# Recognizing a Helical Surface on a MarR Regulator

A surface that mixes hydrocarbon with charge poses a double problem: a partner must cover the nonpolar side chains without stranding their polar neighbours away from water. A MarR family DNA-binding transcriptional regulator from Geotoga petraea presents such a surface, here to a three-helix minibinder of 64 residues. All structures and outcomes below are computed predictions, not laboratory measurements.

Target sequence: MENKALEIVKNLKGIMDLFRKAVKNEVKDKNLTSSQVMVIAILSHRKEMKTSELSKELGLSNSTVSGIVDRLEEKKLIERIRSKEDRRVIKVRVNKEFKTSMASKYMDVEEKITNIINKSPKEDIDFILKGLENLKKLLEEEIKE

Starting binder: SMLFPLMAALFIGDEAKTGDPDNIRAYRAFVRYLKRSAKEAEDAGSEEASGFRLAIRWARESAQ

Here is the predicted structure of the unmutated complex.
């Protein structure tokens, strides 16, 4: 049991390190700061937002958010657009070309993991998934107290 | 998709560990965003709630 627990921890760490490396390589290639990565991640989920909404979501001043948006727009990673319903309203979103490129790189990592999984019988994959779910549940119960 | 927020949590957490004030500020702002998003998803009954909670954990563990 102790050896199996150590193997699980080592495998989880190894997987996390692979994900960290993939993210770091992308960030290095684009010379992105943490604030810039944060805004990209939020816009990737929320789609498009007013800069005032982004400021409110993050608890950052409008000038701070405007500066982050300026840097990202200069790098062509996000774009400012005018609302069709109210031309006075400016929204920001992830640049479409960058979004396609970013999704492709992350799909490459997921695709590699998916190919490994698809070489295995579905029963083995279901067993791994149930094991991961059970481990997560046990860890969550410890956190709840 | 929760993939991008989860990956960002790893990076932002790792960078906060450097002690750089800008990285720490981004880390705090992102965790605040993740907490709000988790609550919104939970109130809506969305399966994304667990993804946001996981992202919070990853960010905090990476920042240690």
């Amino acid at each position: 049991m102790e050896n199996k627990a150590l193997e699980i921890v080592k495998n989880l760490k190894g997987i996390m390190d692979l994900f960290r490396k993939a993210v770091k390589n992308e960030v290095k290639d684009k010379n992105l700061t943490s604030s810039q990565v944060m805004v990209i991640a939020i816009l990737s989920h929320r789609k498009e937002m007013k800069t005032s909404e982004l400021s409110k979501e993050l608890g950052l001043s409008n000038s701070t958010v405007s500066g982050i948006v300026d840097r990202l727009e200069e790098k062509k990673l996000i774009e400012r657009i005018r609302s069709k319903e109210d031309r006075r309203v400016i929204k920001v979103r992830v640049n479409k070309e960058f979004k396609t490129s970013m999704a492709s790189k992350y799909m490459d990592v997921e695709e590699k993991i998916t190919n490994i999984i698809n070489k295995s019988p579905k029963e083995d994959i279901d067993f791994i998934l149930k094991g991961l779910e059970n481990l997560k549940k046990l860890l969550e119960e410890e956190i709840k107290e | 998709s929760m993939l991008f927020p989860l990956m960002a949590a790893l990076f932002i957490g790792d960078e906060a560990k450097t002690g750089d004030p800008d990285n720490i500020r981004a880390y705090r702002a992102f965790v605040r965003y993740l907490k709000r998003s988790a609550k919104e998803a939970e109130d809506a009954g969305s399966e994304e709630a667990s993804g946001f909670r996981l992202a919070i954990r990853w960010a905090r563990e990476s920042a240690q």

At the outset, binder helix 1 lies across target Met16, Phe19, Val23 and Val37. Helix 2 covers target Ser34, Met38, Ile42 and Leu58, and helix 3 reaches target Met16, Arg20 and His45. Every swap is made in the binder, and each mutant is built from and compared with the working design, the best so far.

## Helix 1 and the target's nonpolar side chains

Against the starting design, methionine in place of Phe4 and tyrosine in place of Phe11 are predicted to make a better binder. Met4 stays against target Ser44 and Met102 but leaves Tyr106, while Tyr11 keeps a ring on target Val23, Val27 and Val37. A flexible chain and a ring with a polar edge may suit this mixed surface, but the contacts do not clearly explain the gain. Both swaps are carried forward.

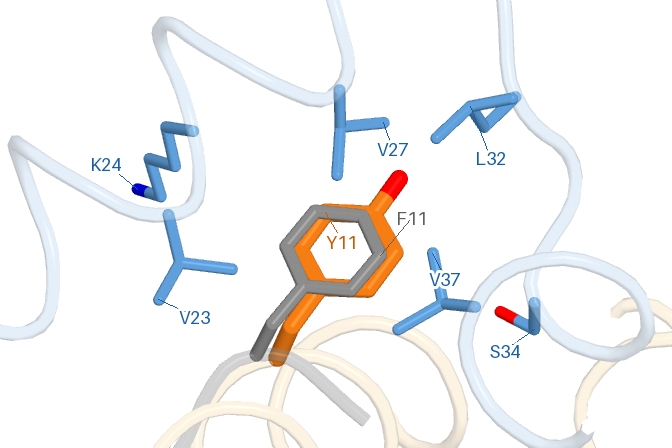
Tyrosine (orange) in place of Phe11 (gray), with target residues including Val23, Val27 and Val37 in blue. Here and below, any dashes link polar atoms that lie close in one sampled model; only those that persist from model to model count as bonds in the text.

Next come valine in place of Met2, leucine in place of Met7 and leucine in place of Arg25: predicted binding improves. Where Met7 rests on target Val23, Leu7 also reaches Phe19 and Val109. Arg25 has no stable partner, whereas Leu25 meets target Leu60. Position 2 only grazes target His45 either way. Added nonpolar burial is the likely benefit, though no swap can claim it alone. All three enter the working design.

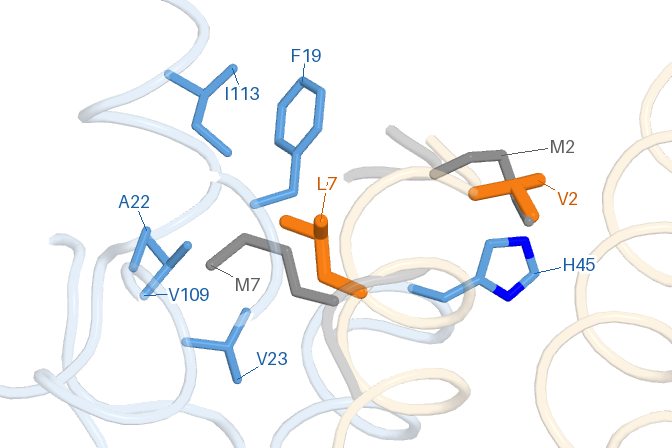
Leucine in place of Met7 and valine in place of Met2, with target Phe19, Val23, His45 and Val109.

## Around target Ser34, Ser44 and His45

Should the binder carry histidine in place of Ala26 and lysine in place of Phe52, its affinity is expected to fall sharply. Ala26 sits against target Ser34; His26 hydrogen-bonds to that serine and extends to target Ser35 and Met38, while binder Asp22 loses its bond to the Ser35 side chain. Lys52 replaces ring packing on target His45 with a hydrogen bond. The new bonds may not repay the cost of shedding water.

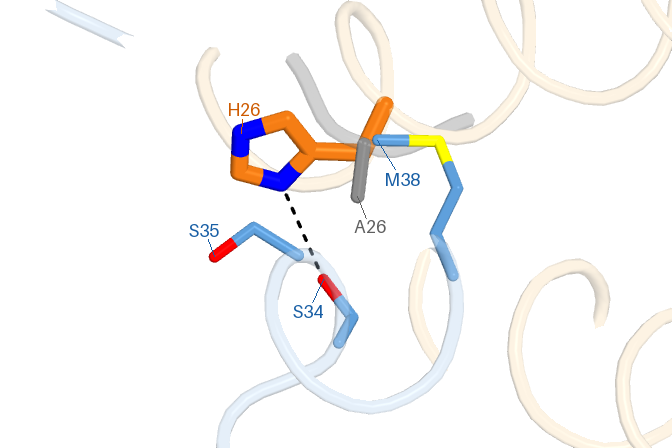
Histidine in place of Ala26, with target Ser34, Ser35 and Met38.

Glutamate in place of Ser1, glutamine in place of Met4 and aspartate in place of Glu40 draw a one-word prediction: worse. Position 1 loses its hydrogen bond to target Glu110, and Gln4 keeps target Ser44 but gives up Ala41. Asp40, a methylene shorter than glutamate, no longer forms the salt bridge with target Arg46.

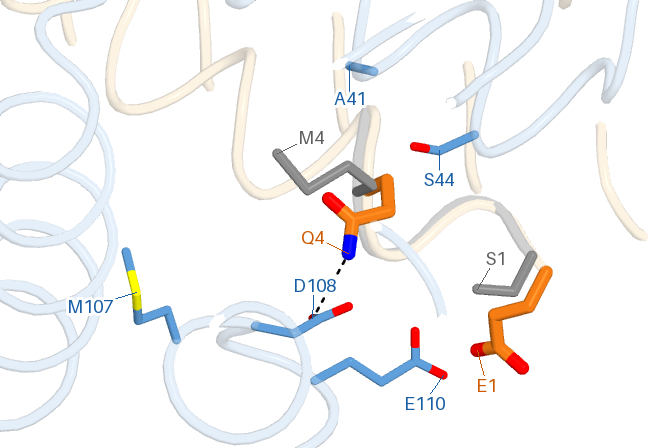
Glutamine in place of Met4 and glutamate in place of Ser1, with target Ala41, Ser44 and Glu110.

For the mutant with glutamate in place of Ala26 and tyrosine in place of Glu48, modelled binding strength shrinks greatly. Glu26 hydrogen-bonds to target Ser35, and binder Asp22 again loses its own bond there. Tyr48 keeps neither the hydrogen bond nor the packing with target His45. Both larger residues at position 26 thus accompany the same disturbance, which suggests that room is limited.

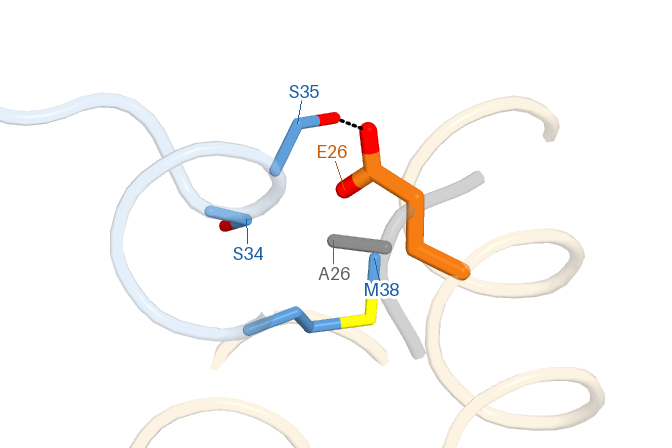
Glutamate in place of Ala26, with target Ser34, Ser35 and Met38.

## Helix 2 over target Met38

The complex bearing threonine in place of Phe30 and asparagine in place of Arg32 is predicted to hold less tightly than that of the working design. Phe30 spans target Met38, Ala41 and Ile42, whereas threonine merely brushes Met38. Arg32 lies along target Leu58 and Gly59, a stretch that asparagine hardly reaches. Both shorter chains probably leave surface uncovered.

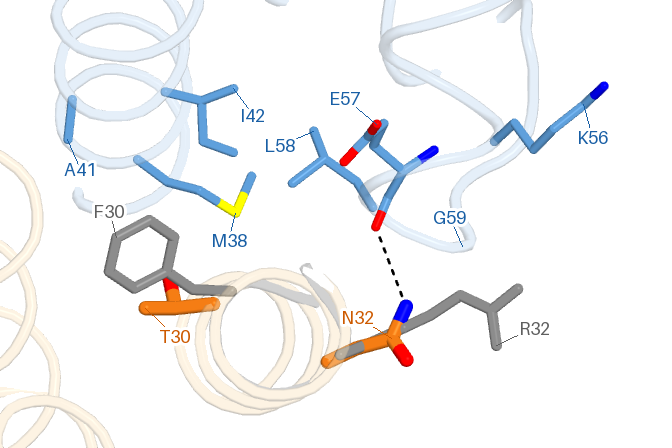
Threonine in place of Phe30 and asparagine in place of Arg32, with target Met38, Ala41, Ile42 and Leu58.

Against the working design, phenylalanine in place of Glu15, tyrosine in place of Phe30 and glutamine in place of Arg32 are predicted to leave a far poorer binder. Position 15 remains marginal to the interface. Tyr30 keeps target Met38 and Ala41 but loses Ile42, and Gln32 finds no lasting contact. The packing lost with Arg32 shows that a charged residue can also serve through its long stem.

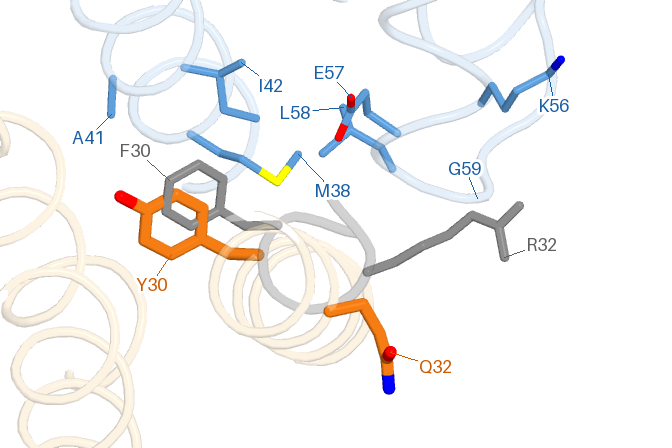
Tyrosine in place of Phe30 and glutamine in place of Arg32, with target Met38, Ile42, Leu58 and Gly59.

Consider isoleucine in place of Met4, arginine in place of Glu15 and valine in place of Phe30: computed binding worsens greatly. Ile4 retains target Ala41 and Ser44, and Arg15 only skims target Ser34. The clearest local change is at Val30, which leaves target Ala41 and Ile42 and scarcely meets Met38. Nonpolar character without reach appears insufficient there.

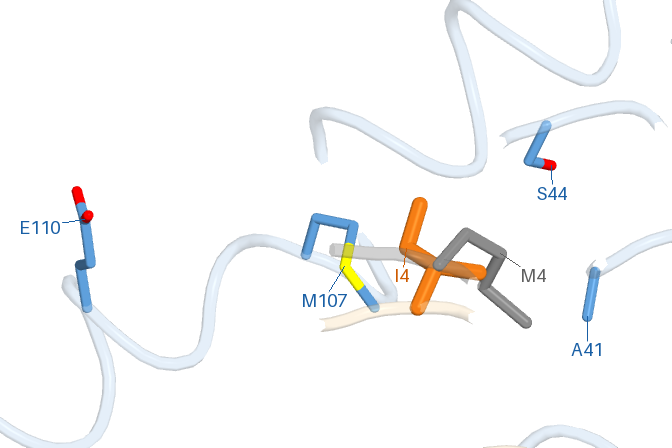
Isoleucine in place of Met4, with target Ala41, Ser44, Met107 and Glu110.

## The patch around target Phe19 and Val23

Should the binder carry lysine in place of Leu7, phenylalanine in place of Tyr11 and arginine in place of Leu25, its affinity is expected to fall. Lys7 gains salt bridges with target Glu26 and Asp108 but loses Val109. Phe11 lets go of target Val23 and Lys24, and Arg25 of target Leu60. The ion pairs seem not to compensate for the lost packing.

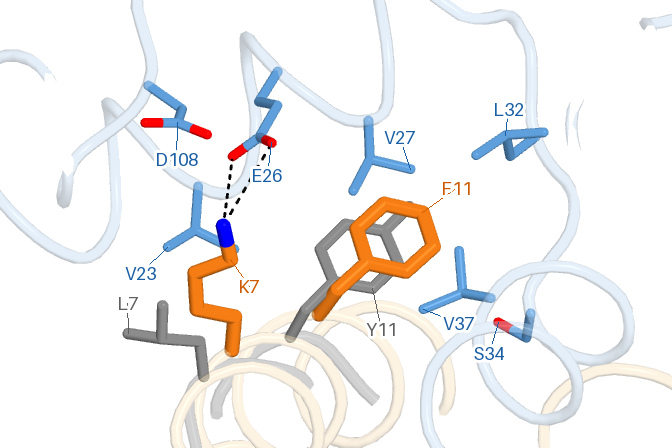
Phenylalanine in place of Tyr11 and lysine in place of Leu7, with target Val23, Glu26, Val37 and Asp108.

In a word, the prediction for valine in place of Leu7, tyrosine in place of Phe30 and asparagine in place of Phe52 is worse. The shorter Val7 keeps target Phe19 and Val23 but misses Val109. Tyr30 again covers only part of its patch, this time without target Ala41, and Asn52 loses the ring's hold on target His45.

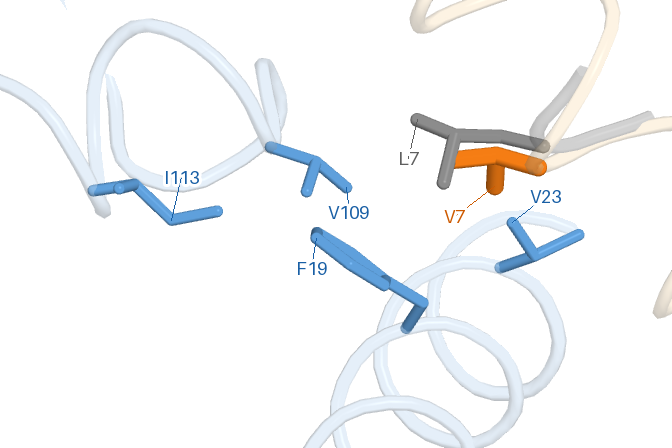
Valine in place of Leu7, with target Phe19, Val23, Val109 and Ile113.

## Target His45 and Glu110

For the mutant with phenylalanine in place of Pro5 and methionine in place of Tyr33, predicted binding strength shrinks sharply. Phe5 extends proline's contact with target His45 to Ala41 and Ile42. Met33 keeps target Ile42 and adds Glu57 and Leu58, but lacks tyrosine's hydrogen bond to His45. Meanwhile binder Ser1, Met4 and Leu7 lose target Glu110, Ala41 and Phe19 respectively, so the new packing may come at the expense of helix 1's fit.

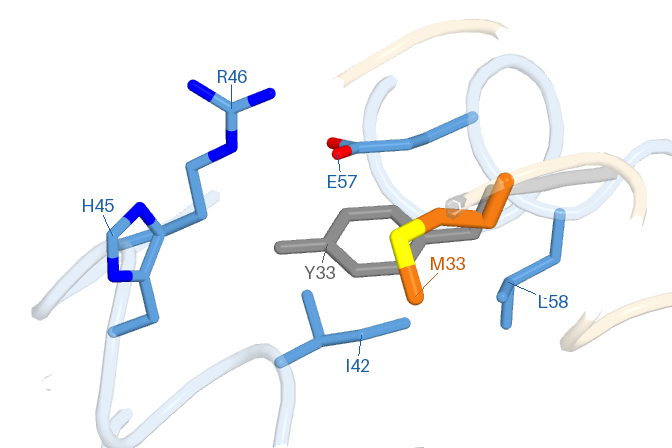
Methionine in place of Tyr33, with target Ile42, His45, Glu57 and Leu58.

The complex bearing glutamine in place of Leu3, serine in place of Leu25 and arginine in place of Glu48 is modelled as less tight. Position 3 trades packing on target Glu110 for packing and a hydrogen bond with target Tyr106. Ser25 hardly reaches target Leu60, and Arg48 loses the hydrogen bond to target His45, for which a carboxylate is plausibly the better partner.

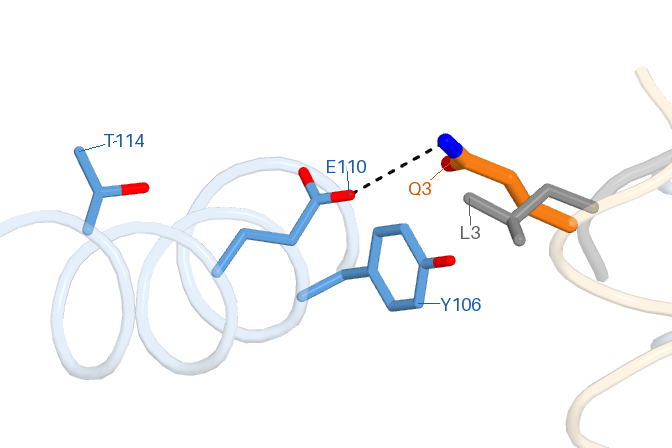
Glutamine in place of Leu3, with target Tyr106, Glu110 and Thr114.

## Around target Val37

Against the working design, glutamine in place of Tyr11, tyrosine in place of Asp22 and phenylalanine in place of Glu48 are predicted to leave a much poorer binder. The binder shifts on the target, and Gln11 leaves the valine cluster to bond with the backbone of target Asp29 and Leu32. Tyr22 forfeits the hydrogen bonds to target Ser34 and Ser35, and Phe48 the bond to target His45. Releasing separate anchors at once may explain the movement.

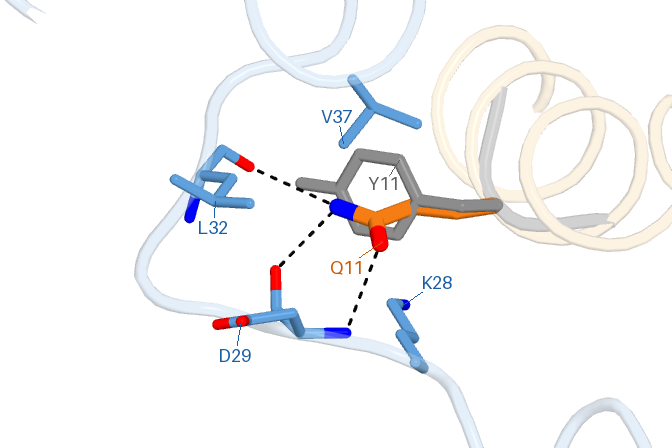
Glutamine in place of Tyr11, with the old binder overlaid on the new pose beside target Lys28, Asp29, Leu32 and Val37.

With glycine in place of Pro5 and lysine in place of Ile12, predicted binding worsens greatly. No reliable placement of the binder emerges, so the new contacts are unknown. In the working design, Pro5 rests on target His45 and Ile12 on target Val37 and Met38. A charge forced against that nonpolar patch could be costly, and glycine could loosen the helix.

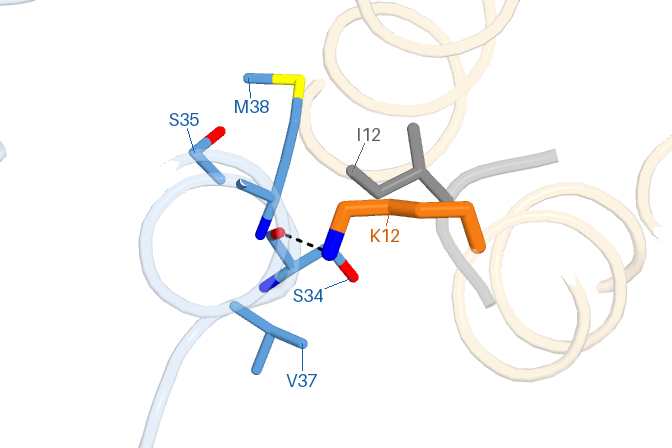
Lysine in place of Ile12, with target Ser34, Ser35, Val37 and Met38.

Should the binder carry glutamine in place of Val2 and tryptophan in place of Ala8, its affinity is expected to fall. Position 2 makes little contact in either form. Ala8 only grazes target Val37 and Ala41, while tryptophan presses on these and on Val23. However, binder Met4, Pro5 and Ile12 lose target Ser44, His45 and Val37 respectively, as though the indole props the surfaces apart.

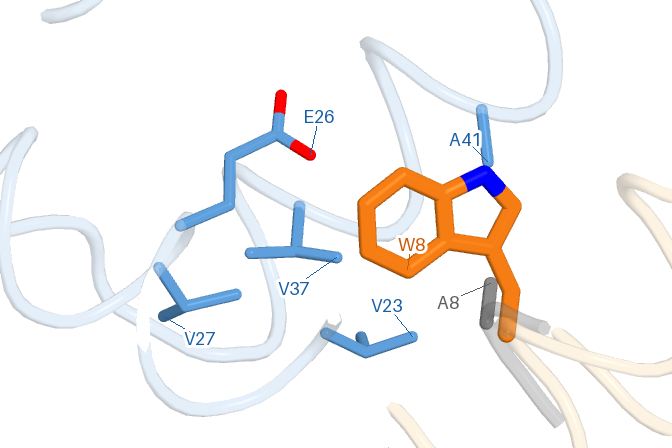
Tryptophan in place of Ala8, with target Val23, Val27, Val37 and Ala41.

## The start of helix 2 and target Ser35

Arginine in place of Pro5, methionine in place of Leu7 and lysine in place of Asp22 are, in a word, predicted to be worse. Arg5 keeps only a glancing contact with target His45, and Met7 exchanges target Phe19 and Val109 for Tyr106. Lys22 loses the hydrogen bonds to target Ser34 and Ser35. These serines begin a helix, where exposed backbone NH groups suit an acceptor such as aspartate.

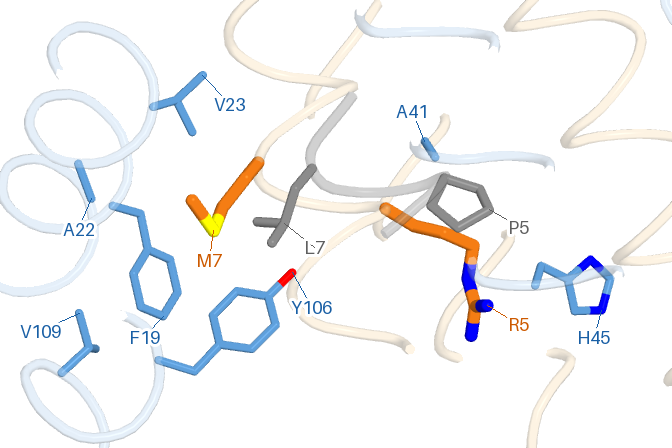
Methionine in place of Leu7 and arginine in place of Pro5, with target Phe19, Val23, His45 and Tyr106.

For the mutant with asparagine in place of Asp22 and glutamine in place of Ala29, computed binding strength shrinks. Despite its similar shape, Asn22 also loses the bonds to target Ser34 and Ser35, hinting that charge matters. Ala29 nestles among target Met38, Leu58 and Leu60, whereas glutamine keeps only Met38. Binder Leu25 and Phe30 also lose packing, so crowding is another possible cause.

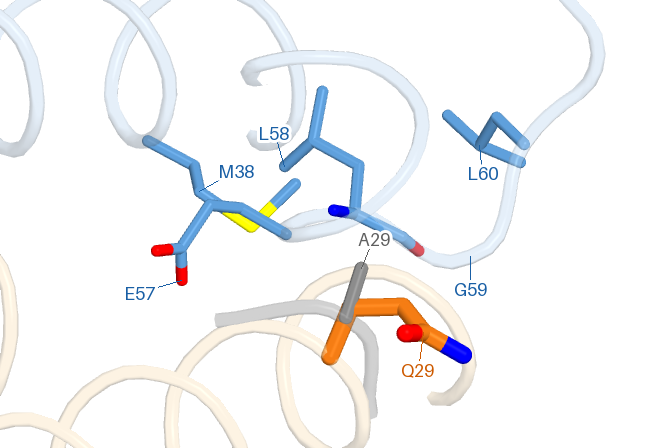
Glutamine in place of Ala29, with target Met38, Leu58 and Leu60.

## The whole interface

The best design is the second mutant, carrying Val2, Met4, Leu7, Tyr11 and Leu25; no later swap is kept. It is predicted to bind far better than the start, and its interface is modelled with confidence.

Final binder: SVLMPLLAALYIGDEAKTGDPDNILAYRAFVRYLKRSAKEAEDAGSEEASGFRLAIRWARESAQ

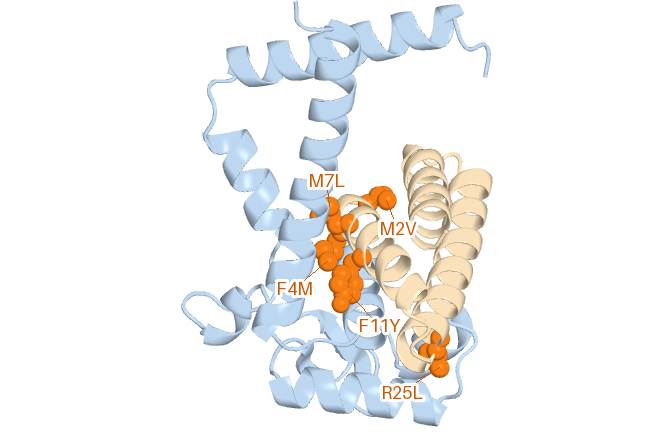
The final complex, with the target pale blue, the binder pale orange and the side chains that differ from the start as orange spheres.

Because every mutant combines swaps, the preferences of single positions remain inferences. On binder helix 1, the predictions favor close, largely nonpolar packing: Met4 on target Ala41 and Ser44, Leu7 reaching target Phe19 and Val109, Tyr11 across the target's valines, and Ile12 on target Val37 and Met38. On helix 2, they favor Leu25 against target Leu60, Phe30 over target Met38, Ala41 and Ile42, and the long Arg32 along target Leu58.

Around this core they favor matched polar partners: binder Asp22 at target Ser34 and Ser35, binder Ser1 at target Glu110, and binder Glu40 at target Arg46. Target His45 is best served by hydrogen bonds from binder Tyr33 and Glu48, with packing from binder Pro5 and Phe52.

The predictions disfavor enlarging the binder's alanines at 8, 26 and 29, shrinking or hydroxylating the ring at 30, placing charge at 7, 12 or 25, and removing the carboxylates at 22 and 48. At this site they favor side chains that fill the available space while leaving their neighbours' contacts intact.